Q: The target is an HTH cro/C1-type domain-containing protein from the Microgenomates group.

Target sequence: MNNKIKWVSHEKLKSDLMKDPEFRREYDALQPEFEIAEQIIKARIERKISQAELAKRMKTGQAVVSRLEGANGSPSLALLKRLARALGIKLQLTIQ

Starting minibinder: MKIKFDFDKRDEDVSEEDIEELEKEIRKAAEIAEKILEEPNEEGIEEALEYLEELAEVLQKLLKEYRDNGRAMRALVEAAIKVFKLYDIVKLLA

A: All structures and binding effects here are model predictions, not experimental findings.

Q: Is predicted binding lost with F to W at binder position 84 and K to L at 91?

A: No, it is preserved, and the starting sequence remains the working design. In the binder's third helix, the larger W84 keeps target H10, K14 and F23 but trades L17 for Y27, and the pose shifts. K91 only grazes target W7 and E11, and L91 finds no lasting partner.

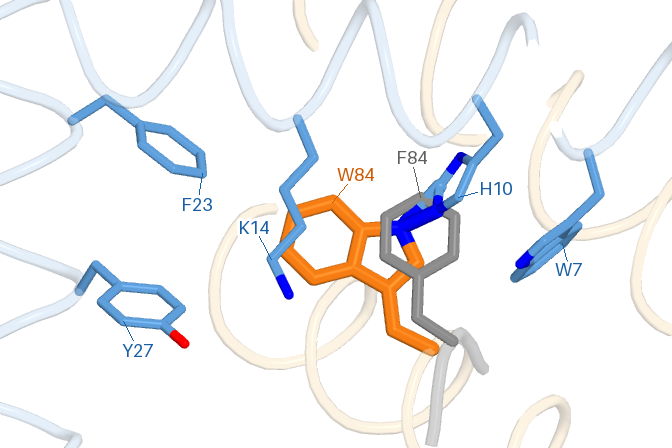
F84W near target H10, K14, F23 and Y27, with the old binder laid onto the new pose, the old side chain gray, the new orange and target residues blue. Dashes in these pictures mark polar contacts in a single prediction; the description keeps to bonds found in a majority of the models.

Q: With F to M at 84 alone, is the mutant expected to bind less or more avidly than the working design?

A: Equally avidly, so F84 stays. Flexible, nonpolar methionine meets the same target residues, H10, K14, L17 and F23, suggesting that this site does not require a ring.

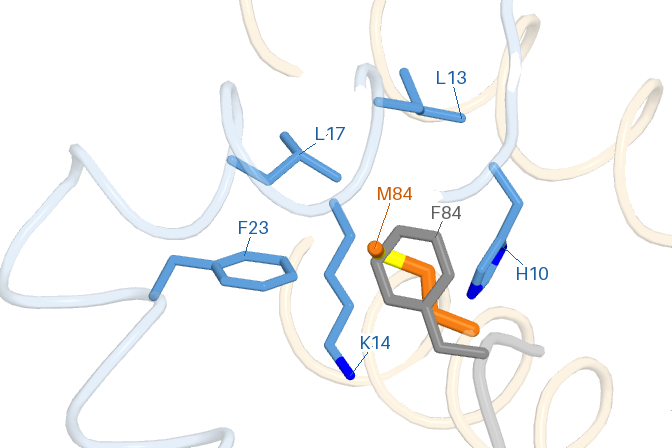
F84M beside target H10, L13, K14, L17 and F23.

Q: Determine whether E to Y at 50 retains, exceeds or falls short of the working design's predicted binding.

A: It retains it and is not adopted. E50, in the second helix, has no steady partner, and tyrosine merely brushes target N3, K4 and I5, probably too lightly to benefit from its ring.

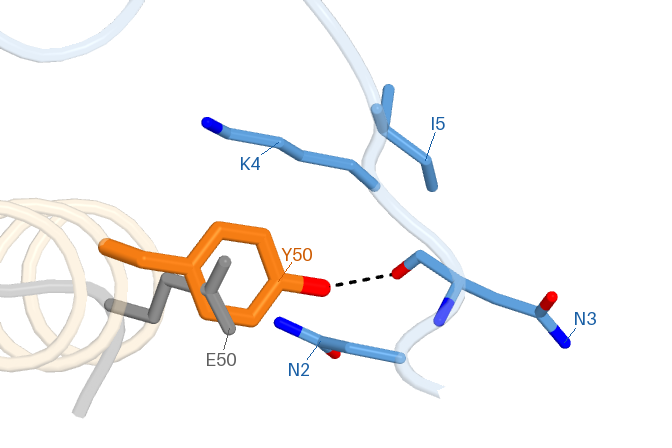
E50Y near target N2, N3, K4 and I5.

Q: Tell me whether V to Y at 77 with V to A at 83 gains or loses predicted affinity.

A: It gains affinity and becomes the working design. In the third helix, V77 lies against target F23 and E26. The longer tyrosine keeps F23 and hydrogen-bonds to target D20. Position 83 has no steady target contact either way, which makes Y77 the likelier cause, though the replacements are not separated.

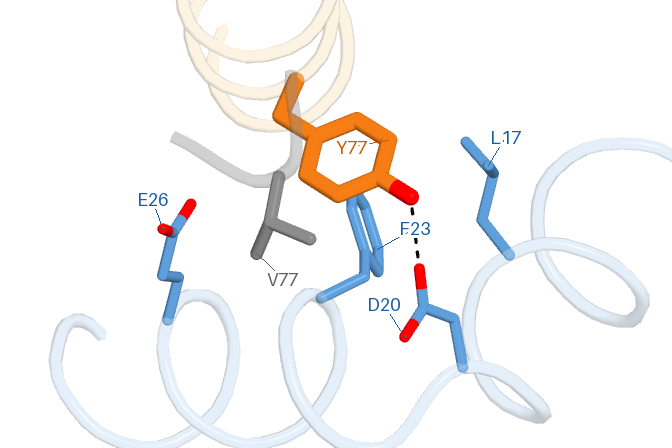
V77Y beside target L17, D20, F23 and E26.

Q: Is modelled binding lost with E to K at 57 and Y to F at 77?

A: No, it holds, and the working design stands. Without the hydroxyl, F77 gives up the bond to target D20 but rests on E22, F23 and E26. In the second helix, E57 skims target S9, whereas K57 lies against W7. Either the D20 bond is dispensable or the new packing compensates.

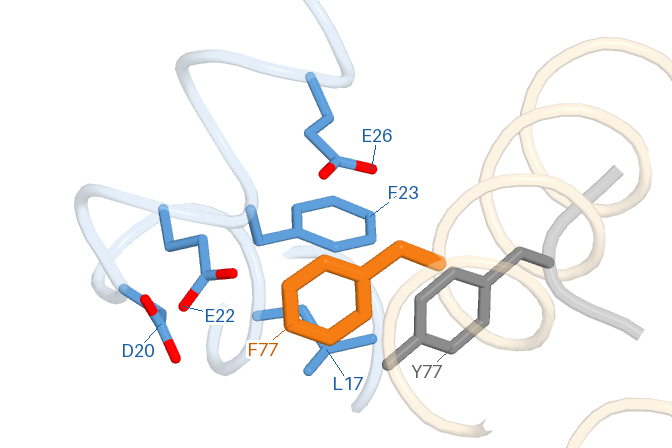
Y77F beside target L17, D20, E22, F23 and E26.

Q: Does E to D at 53 make the predicted binding less or more avid?

A: More avid, and D53 is carried forward. E53, in the second helix, touches target K6 and H10 and hydrogen-bonds to the H10 backbone. Aspartate bonds to the backbone of both S9 and H10 and nestles against W7 and S9. Binder E46 also gains a salt bridge to target K6, while binder E50 meets W7 and A56 meets S9. Carrying the same charge on a shorter side chain may let the helix sit closer.

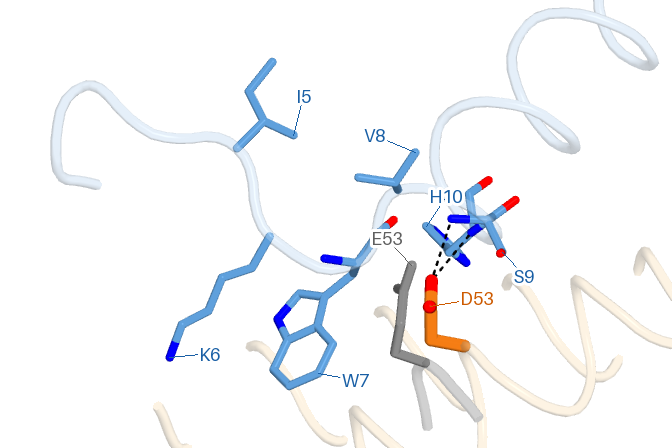
E53D beside the target stretch from I5 to H10.

Q: Determine whether L to E at 49 with Y to K at 87 retains, exceeds or falls short of the current predicted binding.

A: It falls short, so both are dropped. L49 in the second helix and Y87 in the third both touch target W7. E49 loses steady contact, and K87 keeps only target H10. Binder E50 and D53 also leave W7, and the bridge to target K6 breaks, although binder K91 gains one to target E11. Swapping hydrophobic neighbors for charges plausibly leaves the tryptophan poorly covered.

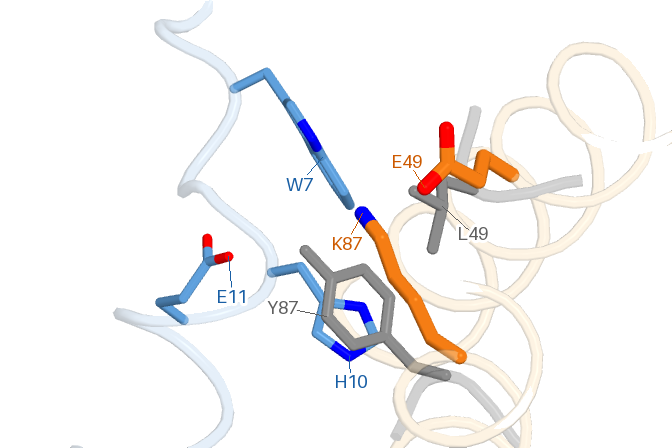
Y87K and L49E near target W7, H10 and E11.

Q: Tell me whether E to R at 34 gains or loses computed affinity.

A: Neither; it is about unchanged, and E34 stays. This first-helix glutamate hydrogen-bonds to target S66, which arginine only grazes. That bond seems to contribute little.

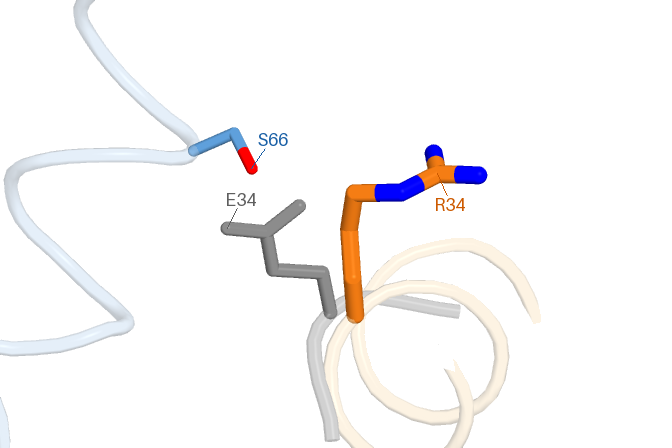
E34R beside target S66.

Q: Is predicted binding lost with D to E at 53 and Y to Q at 77?

A: Yes, it declines, and the mutant is set aside. E53 only skims target K6, V8, S9 and H10, without aspartate's backbone bonds. Binder L49 and E50 leave target W7, and the K6 bridge goes. Q77 keeps target F23 but loses the D20 bond. This fits the earlier preference for aspartate, though losing the ring at 77 may also matter.

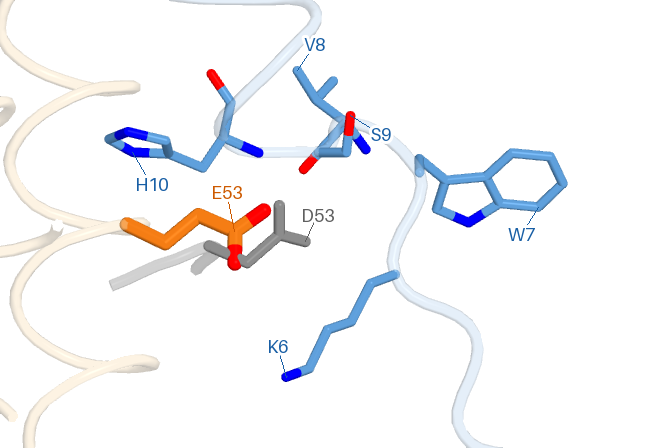
D53E beside target K6, W7, V8, S9 and H10.

Q: With L to Y at 37 and A to Q at 56, is binding expected to be less or more avid?

A: Less avid, so neither is kept. In the first helix, Y37 repeats leucine's contacts with target I41, E69 and R44. In the second, A56 fits against target S9, H10 and L13, while Q56 keeps only H10, with a new hydrogen bond. Binder L49 and E50 come off target W7, and the K6 bridge breaks. The bulkier glutamine may be pushing the helix away.

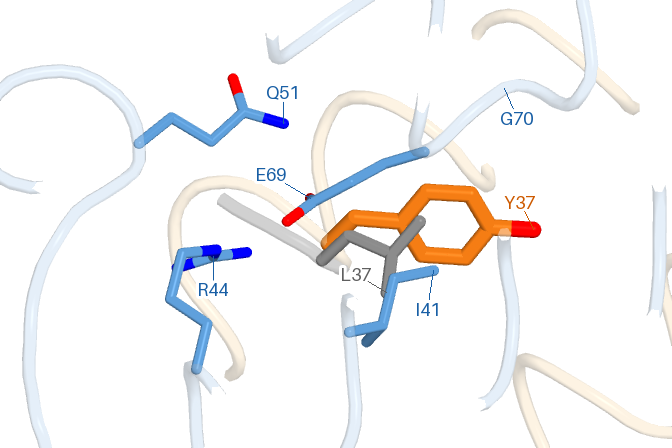
L37Y near target I41, R44, Q51, E69 and G70.

Q: Determine whether F to I at 84 with L to I at 92 retains, exceeds or falls short of the working design's modelled binding.

A: It exceeds it, and both are adopted. I84 gives up target L17 but keeps H10, L13, K14, F23 and Y27. Near the end of the third helix, L92 touches target E38, and I92 adds I41 and K42. Binder D88 gains a hydrogen bond to target H10. The branched side chains may fit more snugly, but neither earns the credit alone.

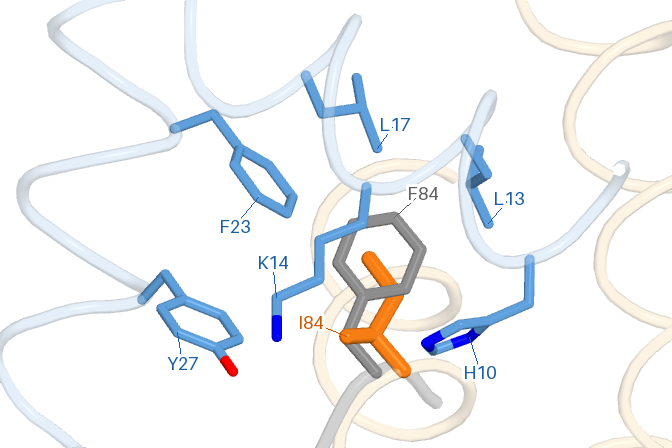
F84I among target H10, L13, K14, L17, F23 and Y27.

Q: Tell me whether E to L at 46 with A to L at 56 gains or loses predicted affinity.

A: It loses affinity and is discarded. Second-helix position 46 has no steady partner here with either residue. L56 trades target S9 and H10 for L17, keeping L13. Binder E50 and D53 leave target W7, D53 loses its S9 backbone bond, and binder D88 nears the like-charged target E11. As with glutamine, size at 56 looks like the problem, though neither is tried alone.

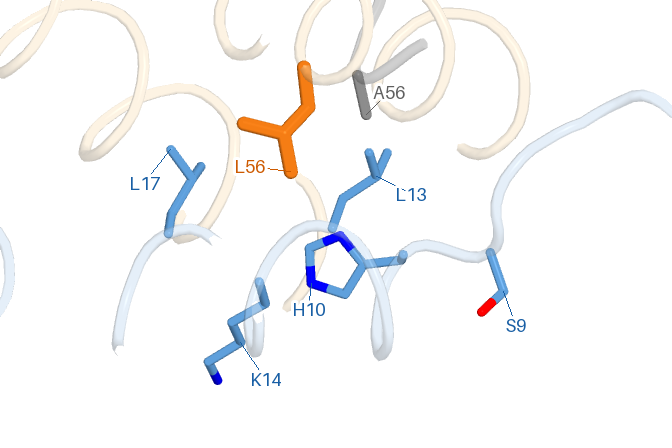
A56L beside target S9, H10, L13, K14 and L17.

Q: Is computed binding lost with K to R at 85?

A: No, it is preserved, and the working design is unchanged. Both residues reach from the third helix to hydrogen-bond with the backbone of target A71. Arginine trades target F34 for L30, and binder E50 slips off target W7. One long, positive side chain seems to stand in for the other.

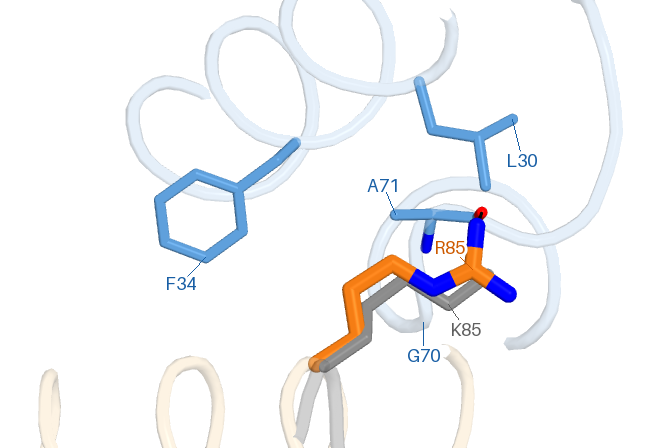
K85R near target L30, F34, G70 and A71.

Q: Is the mutant with I to A at 81 predicted to bind less or more avidly?

A: More avidly, so A81 joins the working design. In the third helix, I81 meets target F23, E26, Y27 and L30, and alanine keeps all but L30. Binder Y77 now reaches target E22, and binder E38 shifts its hydrogen bond from target Q62 to S66. The contacts give no clear explanation, but a smaller side chain may relieve crowding.

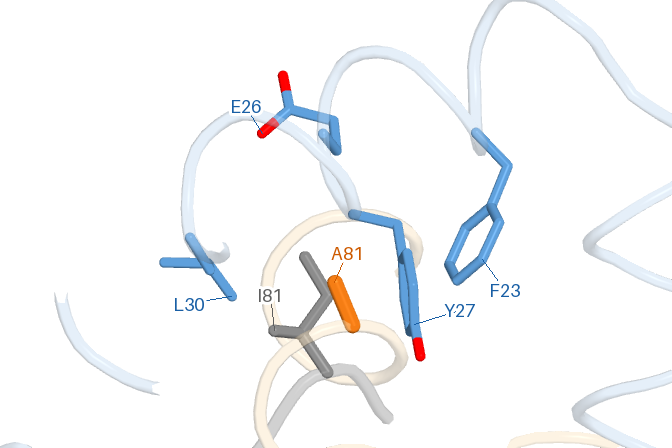
I81A beside target F23, E26, Y27 and L30.

Q: Determine whether K to R at 85 with I to L at 89 retains, exceeds or falls short of the current predicted binding.

A: It exceeds it, and both are carried forward. K85 by now lies against target Y27, L30 and F34 and hydrogen-bonds to Q31. Arginine keeps these and adds a bond to the Y27 backbone. One turn along, I89 touches only target F34, whereas leucine, branching farther out, also reaches A37, E38, I41 and G70. Arginine alone makes no difference in the earlier design, which points toward L89, but its surroundings have since changed.

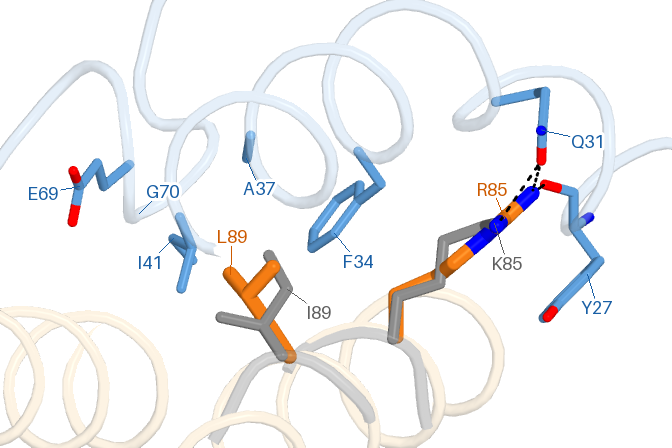
K85R and I89L near target Y27, Q31, F34, A37, I41 and G70.

Q: Tell me whether E to D at 50 with K to Q at 82 gains or loses modelled affinity.

A: Neither; it stays about level, and the pair is not kept. D50 hydrogen-bonds to target W7, where E50 rests against it. In the third helix, K82 touches target L30 and F34, and the shorter Q82 keeps only L30. These changes may be minor or may cancel.

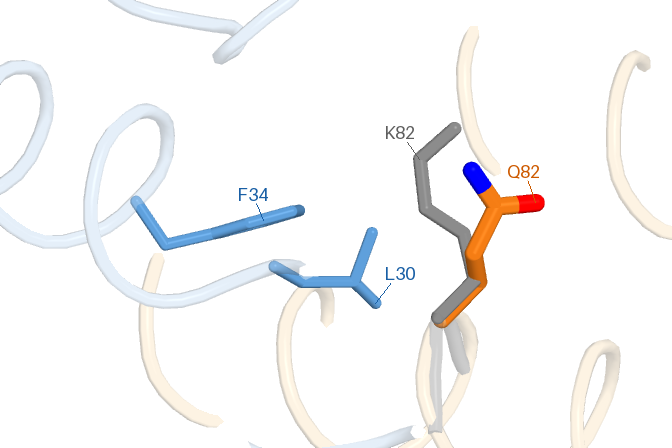
K82Q beside target L30 and F34.

Q: Is predicted binding lost with K to S at binder position 4?

A: No, it is preserved, and K4 stays. This loop position makes no steady target contact with either residue, which probably explains the indifference.

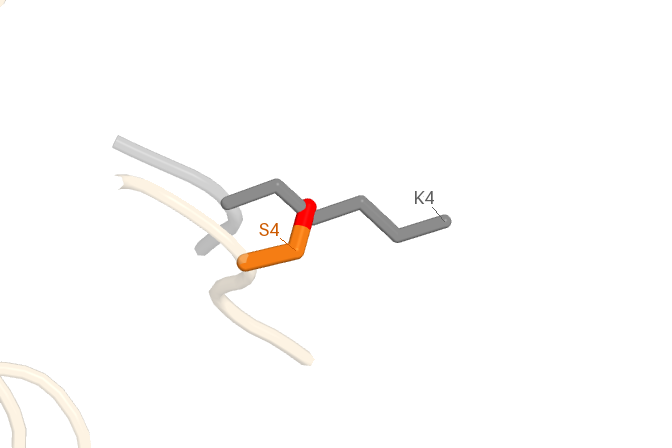
K4S, with no target residue close enough to be drawn.

Q: Which design comes out best overall?

A: The one combining E53D, V77Y, I81A, V83A, F84I, K85R, I89L and L92I. It is predicted to bind far better than the start, with a confidently modelled interface.

Final sequence: MKIKFDFDKRDEDVSEEDIEELEKEIRKAAEIAEKILEEPNEEGIEEALEYLDELAEVLQKLLKEYRDNGRAMRALYEAAAKAIRLYDLVKILA

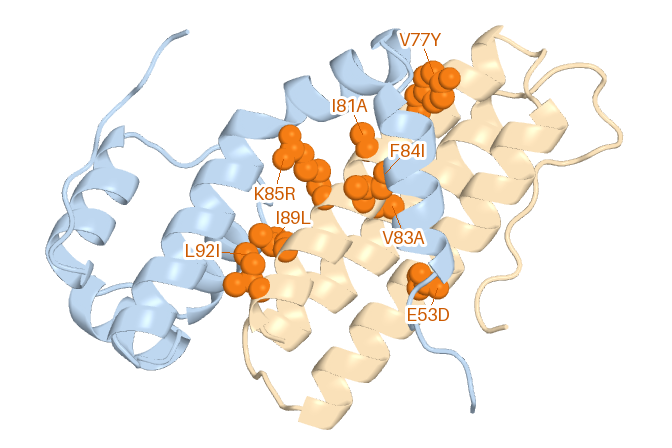
The final complex, with the target pale blue, the binder pale orange and side chains that differ from the start as orange spheres.

Q: What does this target want from a binder?

A: Along the binder's second helix, the predictions favor a short aspartate at 53, bonding to the backbone of target S9 and H10, and a small alanine at 56. Target W7 suits hydrophobic neighbors, L49 and the third helix's Y87.

Along the third helix, they favor an aromatic ring at 77 and alanine at 81 against target F23, with a nonpolar residue at 84, isoleucine in the best design. A long, positive side chain at 85 suits target Y27 and Q31, while L89 and I92 cover the patch from target F34 to K42.

They argue against lengthening 53, enlarging 56, or putting charges at both 49 and 87. Every mutant with weaker predicted binding loosens the hold around target W7, although each carries paired replacements, so the individual blame remains an inference.